Client: The site on this archaeal trehalose synthase is a stretch of greasy helices with charged residues at its edges. How does a 73-residue minibinder suit both kinds of chemistry?

The target is: MPNGIDGKIISGIKPSIHKCDVIFVGRLIKEKNADVLIKAIGNARKTLPEIKCHIIGDGPEREKLTSLVSECGLTNNVRFFGFMDHMEVIALIKSSKALVLPSEREGFGMVVIEAYACGVPVVTVRSPRNAASELVNEKTGFVVNLDDRELGETICILMKDAELRKKMSSAALETSKAYDWDKISGQLISVYGKLHPELAGIQVNGV

The starting binder is: HDPFDLDISGFSPIQRMLFLYALYRFAQYLEDDDKIELLRYFYKRFGEKYRVFFEEAAEEFGLDPEDIISDSQ

The two are predicted to dock like this:
Amino acid sequence: MPNGIDGKIISGIKPSIHKCDVIFVGRLIKEKNADVLIKAIGNARKTLPEIKCHIIGDGPEREKLTSLVSECGLTNNVRFFGFMDHMEVIALIKSSKALVLPSEREGFGMVVIEAYACGVPVVTVRSPRNAASELVNEKTGFVVNLDDRELGETICILMKDAELRKKMSSAALETSKAYDWDKISGQLISVYGKLHPELAGIQVNGV
Amino acid sequence: HDPFDLDISGFSPIQRMLFLYALYRFAQYLEDDDKIELLRYFYKRFGEKYRVFFEEAAEEFGLDPEDIISDSQ
Repeated sequence: MPNGIDGKIISGIKPSIHKCDVIFVGRLIKEKNADVLIKAIGNARKTLPEIKCHIIGDGPEREKLTSLVSECGLTNNVRFFGFMDHMEVIALIKSSKALVLPSEREGFGMVVIEAYACGVPVVTVRSPRNAASELVNEKTGFVVNLDDRELGETICILMKDAELRKKMSSAALETSKAYDWDKISGQLISVYGKLHPELAGIQVNGV
Repeated sequence: HDPFDLDISGFSPIQRMLFLYALYRFAQYLEDDDKIELLRYFYKRFGEKYRVFFEEAAEEFGLDPEDIISDSQ
């Protein structure tokens, strides 16, 4: 069971020593568009030559993405971490300046909520199948078109404007504190218990 | 106000996503017929905007997503 949405647990995790400007977290599948992010880093490097991007996750696109990094000359800018456990992922998010989620298809959006609990603004993309875009507004990040130039320009804005990042970090943290996991779980259990009284004792908790 | 109907109109987007996540974790302990019933119940309330969540949940449970998201009612 995932355990990453409790704000007290997240606040206790120490930031990683591996700092970066941009972090991506997700499976390396086509719909997650990590290739668009890599190209966007290539665009951003033209004005930010030392930009650092961390890619956390694995999947069938890994070798293609690694080759793309090399072909774009980004071997010193983009680092792949592979699959990481949840606590290490949170530590890496805490050591980043922005999370980029260029996904065309997102059902959960949990990584956005986790980034907010770490005080990290989010850039995501406009897509009718990306429910995570509902979590991002002008106070906490950007929703852009799935386009490496537009994404690269947005990354540059975030990296060059520390005051904007600071305001967005504060708004992200405030947003993350607006939820009450116990209340939400209780509402769900109450609805199900009324439909199926014989099962009312089943709990929905993080482990 | 029907005590069996959860009113999500006041939920923020983050509260809606957390609720759907709790729904997913809870449903995994149910029999398939109960999974379908519960997921259909909440799909009708959350709507087309959250279709991808319900498709992914059905696939993870080995269910046909059409049993959840179909409007053949």

Consultant: Its first helix lays hydrophobic side chains along the site, its second adds contacts alongside, and its third forms salt bridges with target R105. All structures and binding effects here are a prediction model's plausible guesses, not measurements.

Client: In helix 1, binder I14 touches target I113, L135 and T175, while F26 meets L188 and Y192. What does I14E+F26Y do?

Consultant: Predicted affinity holds level, so the starting binder remains the current lead. E14 lies against target L135, T175 and Y179, and Y26 against M1 and L188. Both positions seem to tolerate some polarity.

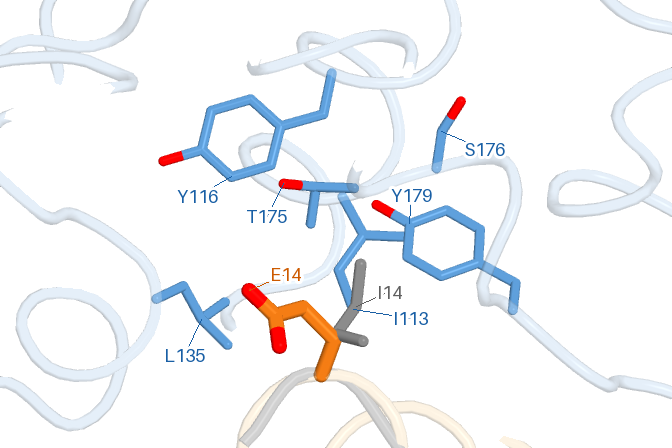
I14E near target I113, L135, T175 and Y179, with the old side chain gray, the new one orange and target residues blue. These views use one predicted model apiece and draw its polar contacts as dashes; some don't hold up in repeat predictions, and the text doesn't count them.

Client: And R25E+F53N? Binder R25 grazes target P2, W181 and V207, and F53 in helix 3 rests on G107 and F108.

Consultant: This mutant underperforms in silico. E25 has no stable partner, and N53 hydrogen-bonds to the target G107 backbone but loses F108. Lost aromatic packing may be the cost, though this pair alone cannot assign blame.

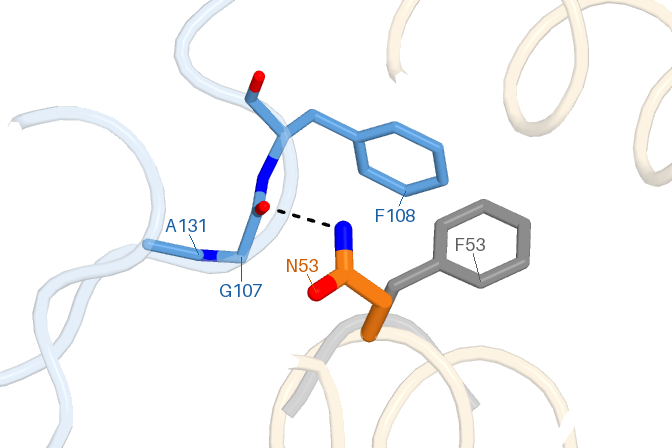
F53N beside target G107 and F108.

Client: In the binder's opening loop, F4 contacts target K194 and L6 contacts Q187. What about F4W+L6I?

Consultant: It is predicted to be harmless, but is not kept. Both residues now reach target V191, and W4 adds L195 and a backbone hydrogen bond to K194, without evident benefit.

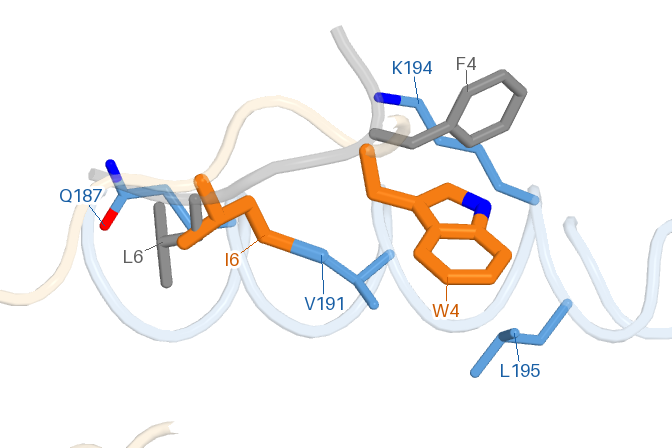
F4W+L6I with target Q187, V191, K194 and L195.

Client: How does I14G+R25I fare, changing the isoleucine on target L135 and the arginine near W181?

Consultant: It is expected to make little difference, and the current lead stays. G14 scarcely reaches the target, while I25 settles against W181. Either both changes are minor or they offset each other.

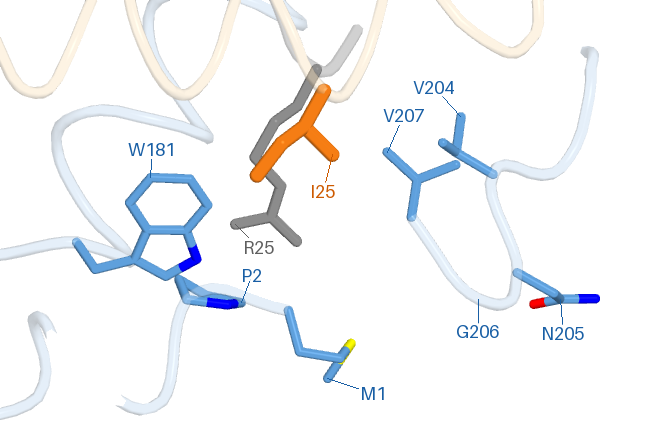
R25I near target P2, W181 and V207.

Client: Binder A22, in helix 1, faces target W181. What if I14V+A22Y enlarges it while trimming I14?

Consultant: Predicted affinity is about unchanged, so neither is kept. V14 only brushes its neighbors, and Y22 spans target W181 and L188. There appears to be room for a ring.

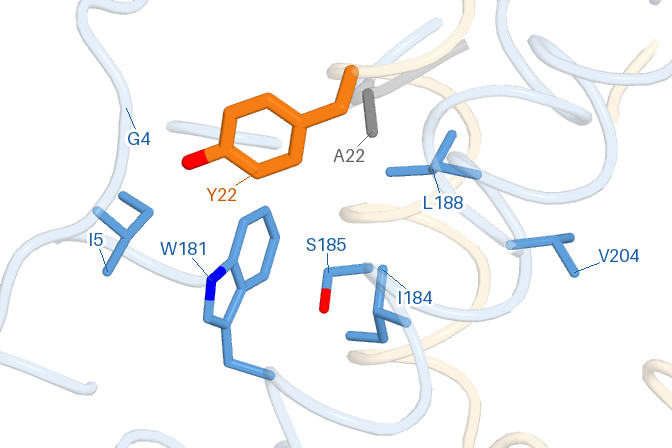
A22Y beside target W181 and L188.

Client: What about R25E alone, reversing the charge that skims target P2, W181 and V207?

Consultant: Predicted affinity rises, and this becomes the current lead. E25 makes no lasting contact, so direct interactions do not explain the gain. The result does point to F53N as the harmful half of the earlier pair.

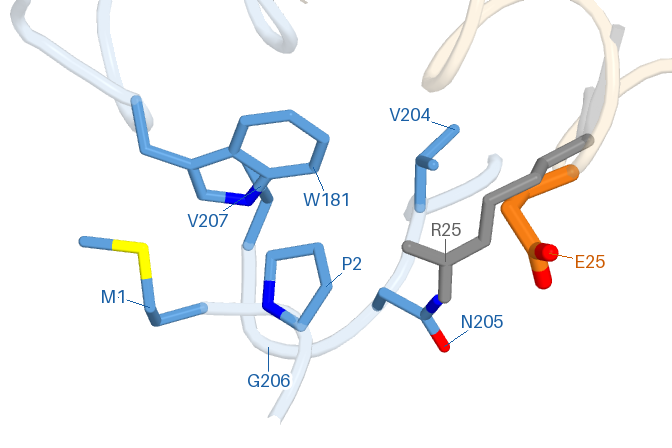
R25E near target P2, W181 and V207.

Client: Binder F4 now covers target V191, K194 and L195, and V52 in helix 3 nestles among R105, E106, G107 and R129. What comes of F4M+V52M?

Consultant: It is expected to hurt and is dropped. M4 retains only target K194, and M52 only R105 and R129. Flexible methionine may fit less snugly at either position.

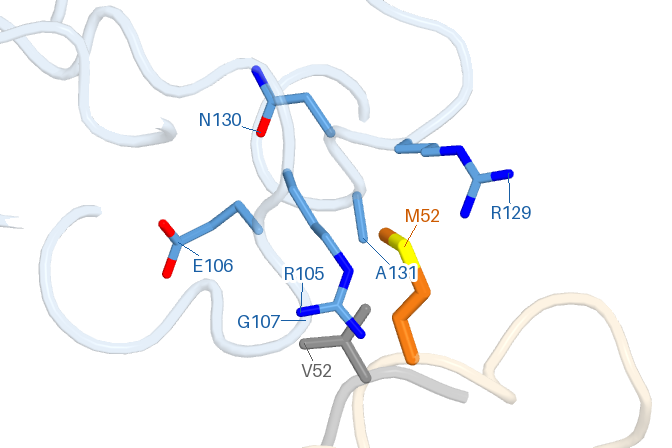
V52M with target R105, E106, G107 and R129.

Client: In the current lead, F26 leans on target L188, Y192 and V204. How does F26L compare?

Consultant: It performs about equally in silico, and F26 stays. Leucine keeps those partners and adds a backbone hydrogen bond to Y192, suggesting that the ring is dispensable.

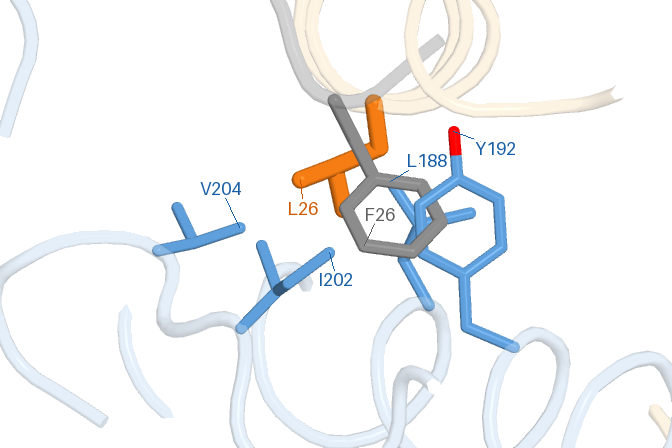
F26L against target L188, Y192 and V204.

Client: And F26V+L38W? Binder L38, in helix 2, shares target Y192 with F26.

Consultant: Predicted affinity falls, so both are discarded. V26 keeps the same neighbors and W38 reaches target L188, Y192 and L195, but binder contacts with Q187, T175 and H196 are lost elsewhere. Valine may be too short, or tryptophan may shift the helices.

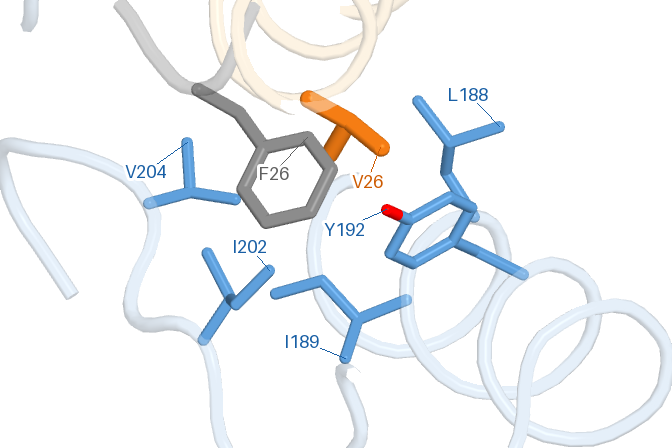
F26V against target L188, Y192 and V204.

Client: Binder loop residue L30 also touches target Y192, as L38 does. What about L30I+L38K?

Consultant: That pair is predicted to be harmful and is left behind. I30 moves to target H196 and K38 to L195. Neither covers Y192 any longer, a plausible cause, and lysine also brings charge to a greasy patch.

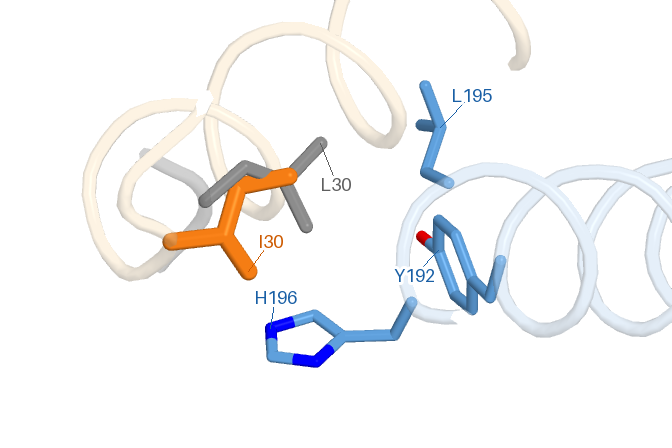
L30I near target Y192, L195 and H196.

Client: Binder H1 has no regular partner, and Y41 in helix 2 meets target V191. What does H1S+Y41F do?

Consultant: It outperforms the current lead in silico and replaces it. S1 stays free, while F41 contacts both V191 and L195. Shedding the hydroxyl probably suits these nonpolar target residues, although neither substitution is seen alone.

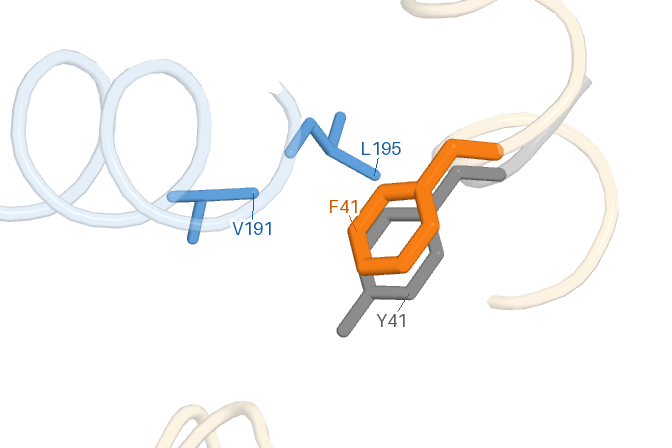
Y41F beside target V191 and L195.

Client: In helix 1, binder L18 sits among target I5, I113, Y179 and I184. In helix 2, D34 hydrogen-bonds to target Y192. How about L18I+D34V?

Consultant: It is expected to help, and both carry forward. I18 trades target I5 for W181, and V34 rests against H196. Better hydrophobic fit at either place could account for it.

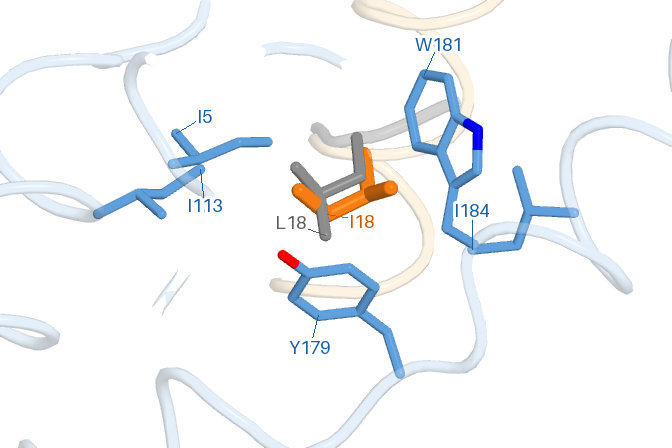
L18I among target I5, I113, Y179, W181 and I184.

Client: Binder M17, in helix 1, touches target F108, I113, A131 and L135. What happens with M17N?

Consultant: Predicted affinity hardly moves, and methionine stays. N17 keeps target L135 and hydrogen-bonds to E134 and the G109 backbone. Those polar bonds may repay the lost packing.

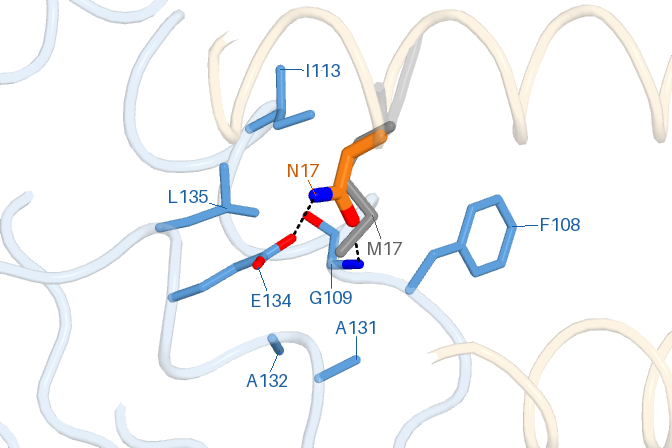
M17N with target F108, G109, E134 and L135.

Client: And M17N+A22Q, which also replaces the alanine facing target W181?

Consultant: Predicted affinity falls sharply, so the current lead stands. Q22 presses against target W181, I184 and S185, hydrogen-bonding to the W181 backbone and to S185, while N17 lacks its bond to E134. Since M17N alone is neutral, A22Q is the likely culprit.

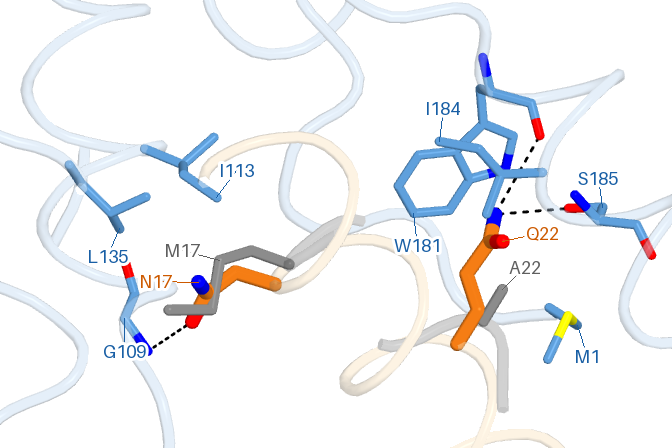
M17N+A22Q near target G109, L135, W181 and S185.

Client: Binder P3, in the opening loop, just brushes target K194. What about P3A+A22Q?

Consultant: This mutant underperforms badly in silico and is set aside. A3 meets target V191 and K194, and Q22 repeats its hydrogen bonds. Size alone is an unlikely explanation, since tyrosine is tolerated at 22 in an earlier mutant. Burying an amide may cost more than its bonds return.

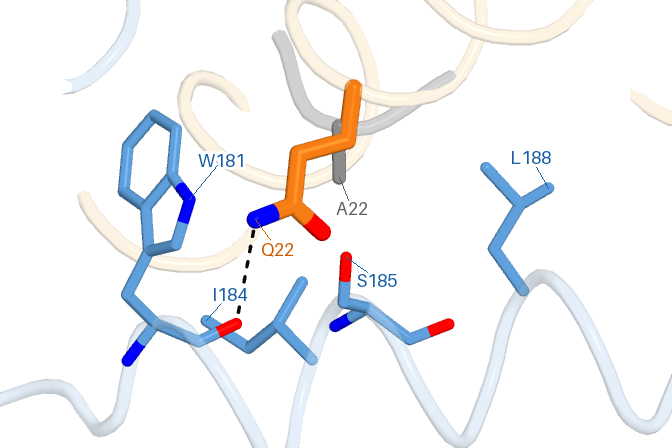
A22Q beside target W181, I184, S185 and L188.

Client: Which design comes out best overall?

Consultant: The one carrying H1S+L18I+R25E+D34V+Y41F, which far outperforms the starting binder in silico and has a confidently predicted interface.

Its sequence is: SDPFDLDISGFSPIQRMIFLYALYEFAQYLEDDVKIELLRFFYKRFGEKYRVFFEEAAEEFGLDPEDIISDSQ

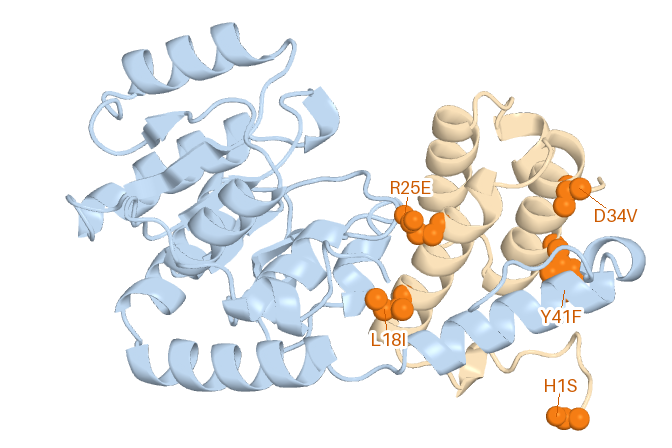
The final complex, with the target pale blue, the binder pale orange and the substituted side chains as orange spheres.

Client: So what does this target want from a binder?

Consultant: The predictions favor a continuous hydrophobic face. Binder I18, F19, A22 and F26 follow the target from Y179 to Y192, L30 and L38 cover Y192, and F41 and F42 meet V191. Phenylalanine at 41, isoleucine at 18 and valine at 34 are favored, though only seen in paired substitutions. Binder V52 and F53 hold the target loop around G107, while E55 and E56 pair with target R105, and K49 with target E134.

Binder positions 14 and 17 look permissive, 26 accepts leucine, and 25 does better with glutamate than arginine. The predictions argue against glutamine at 22, asparagine at 53, paired methionines at 4 and 52, and the combinations that put tryptophan or lysine at 38. Above all, they favor keeping the center nonpolar, even where a polar side chain could add hydrogen bonds.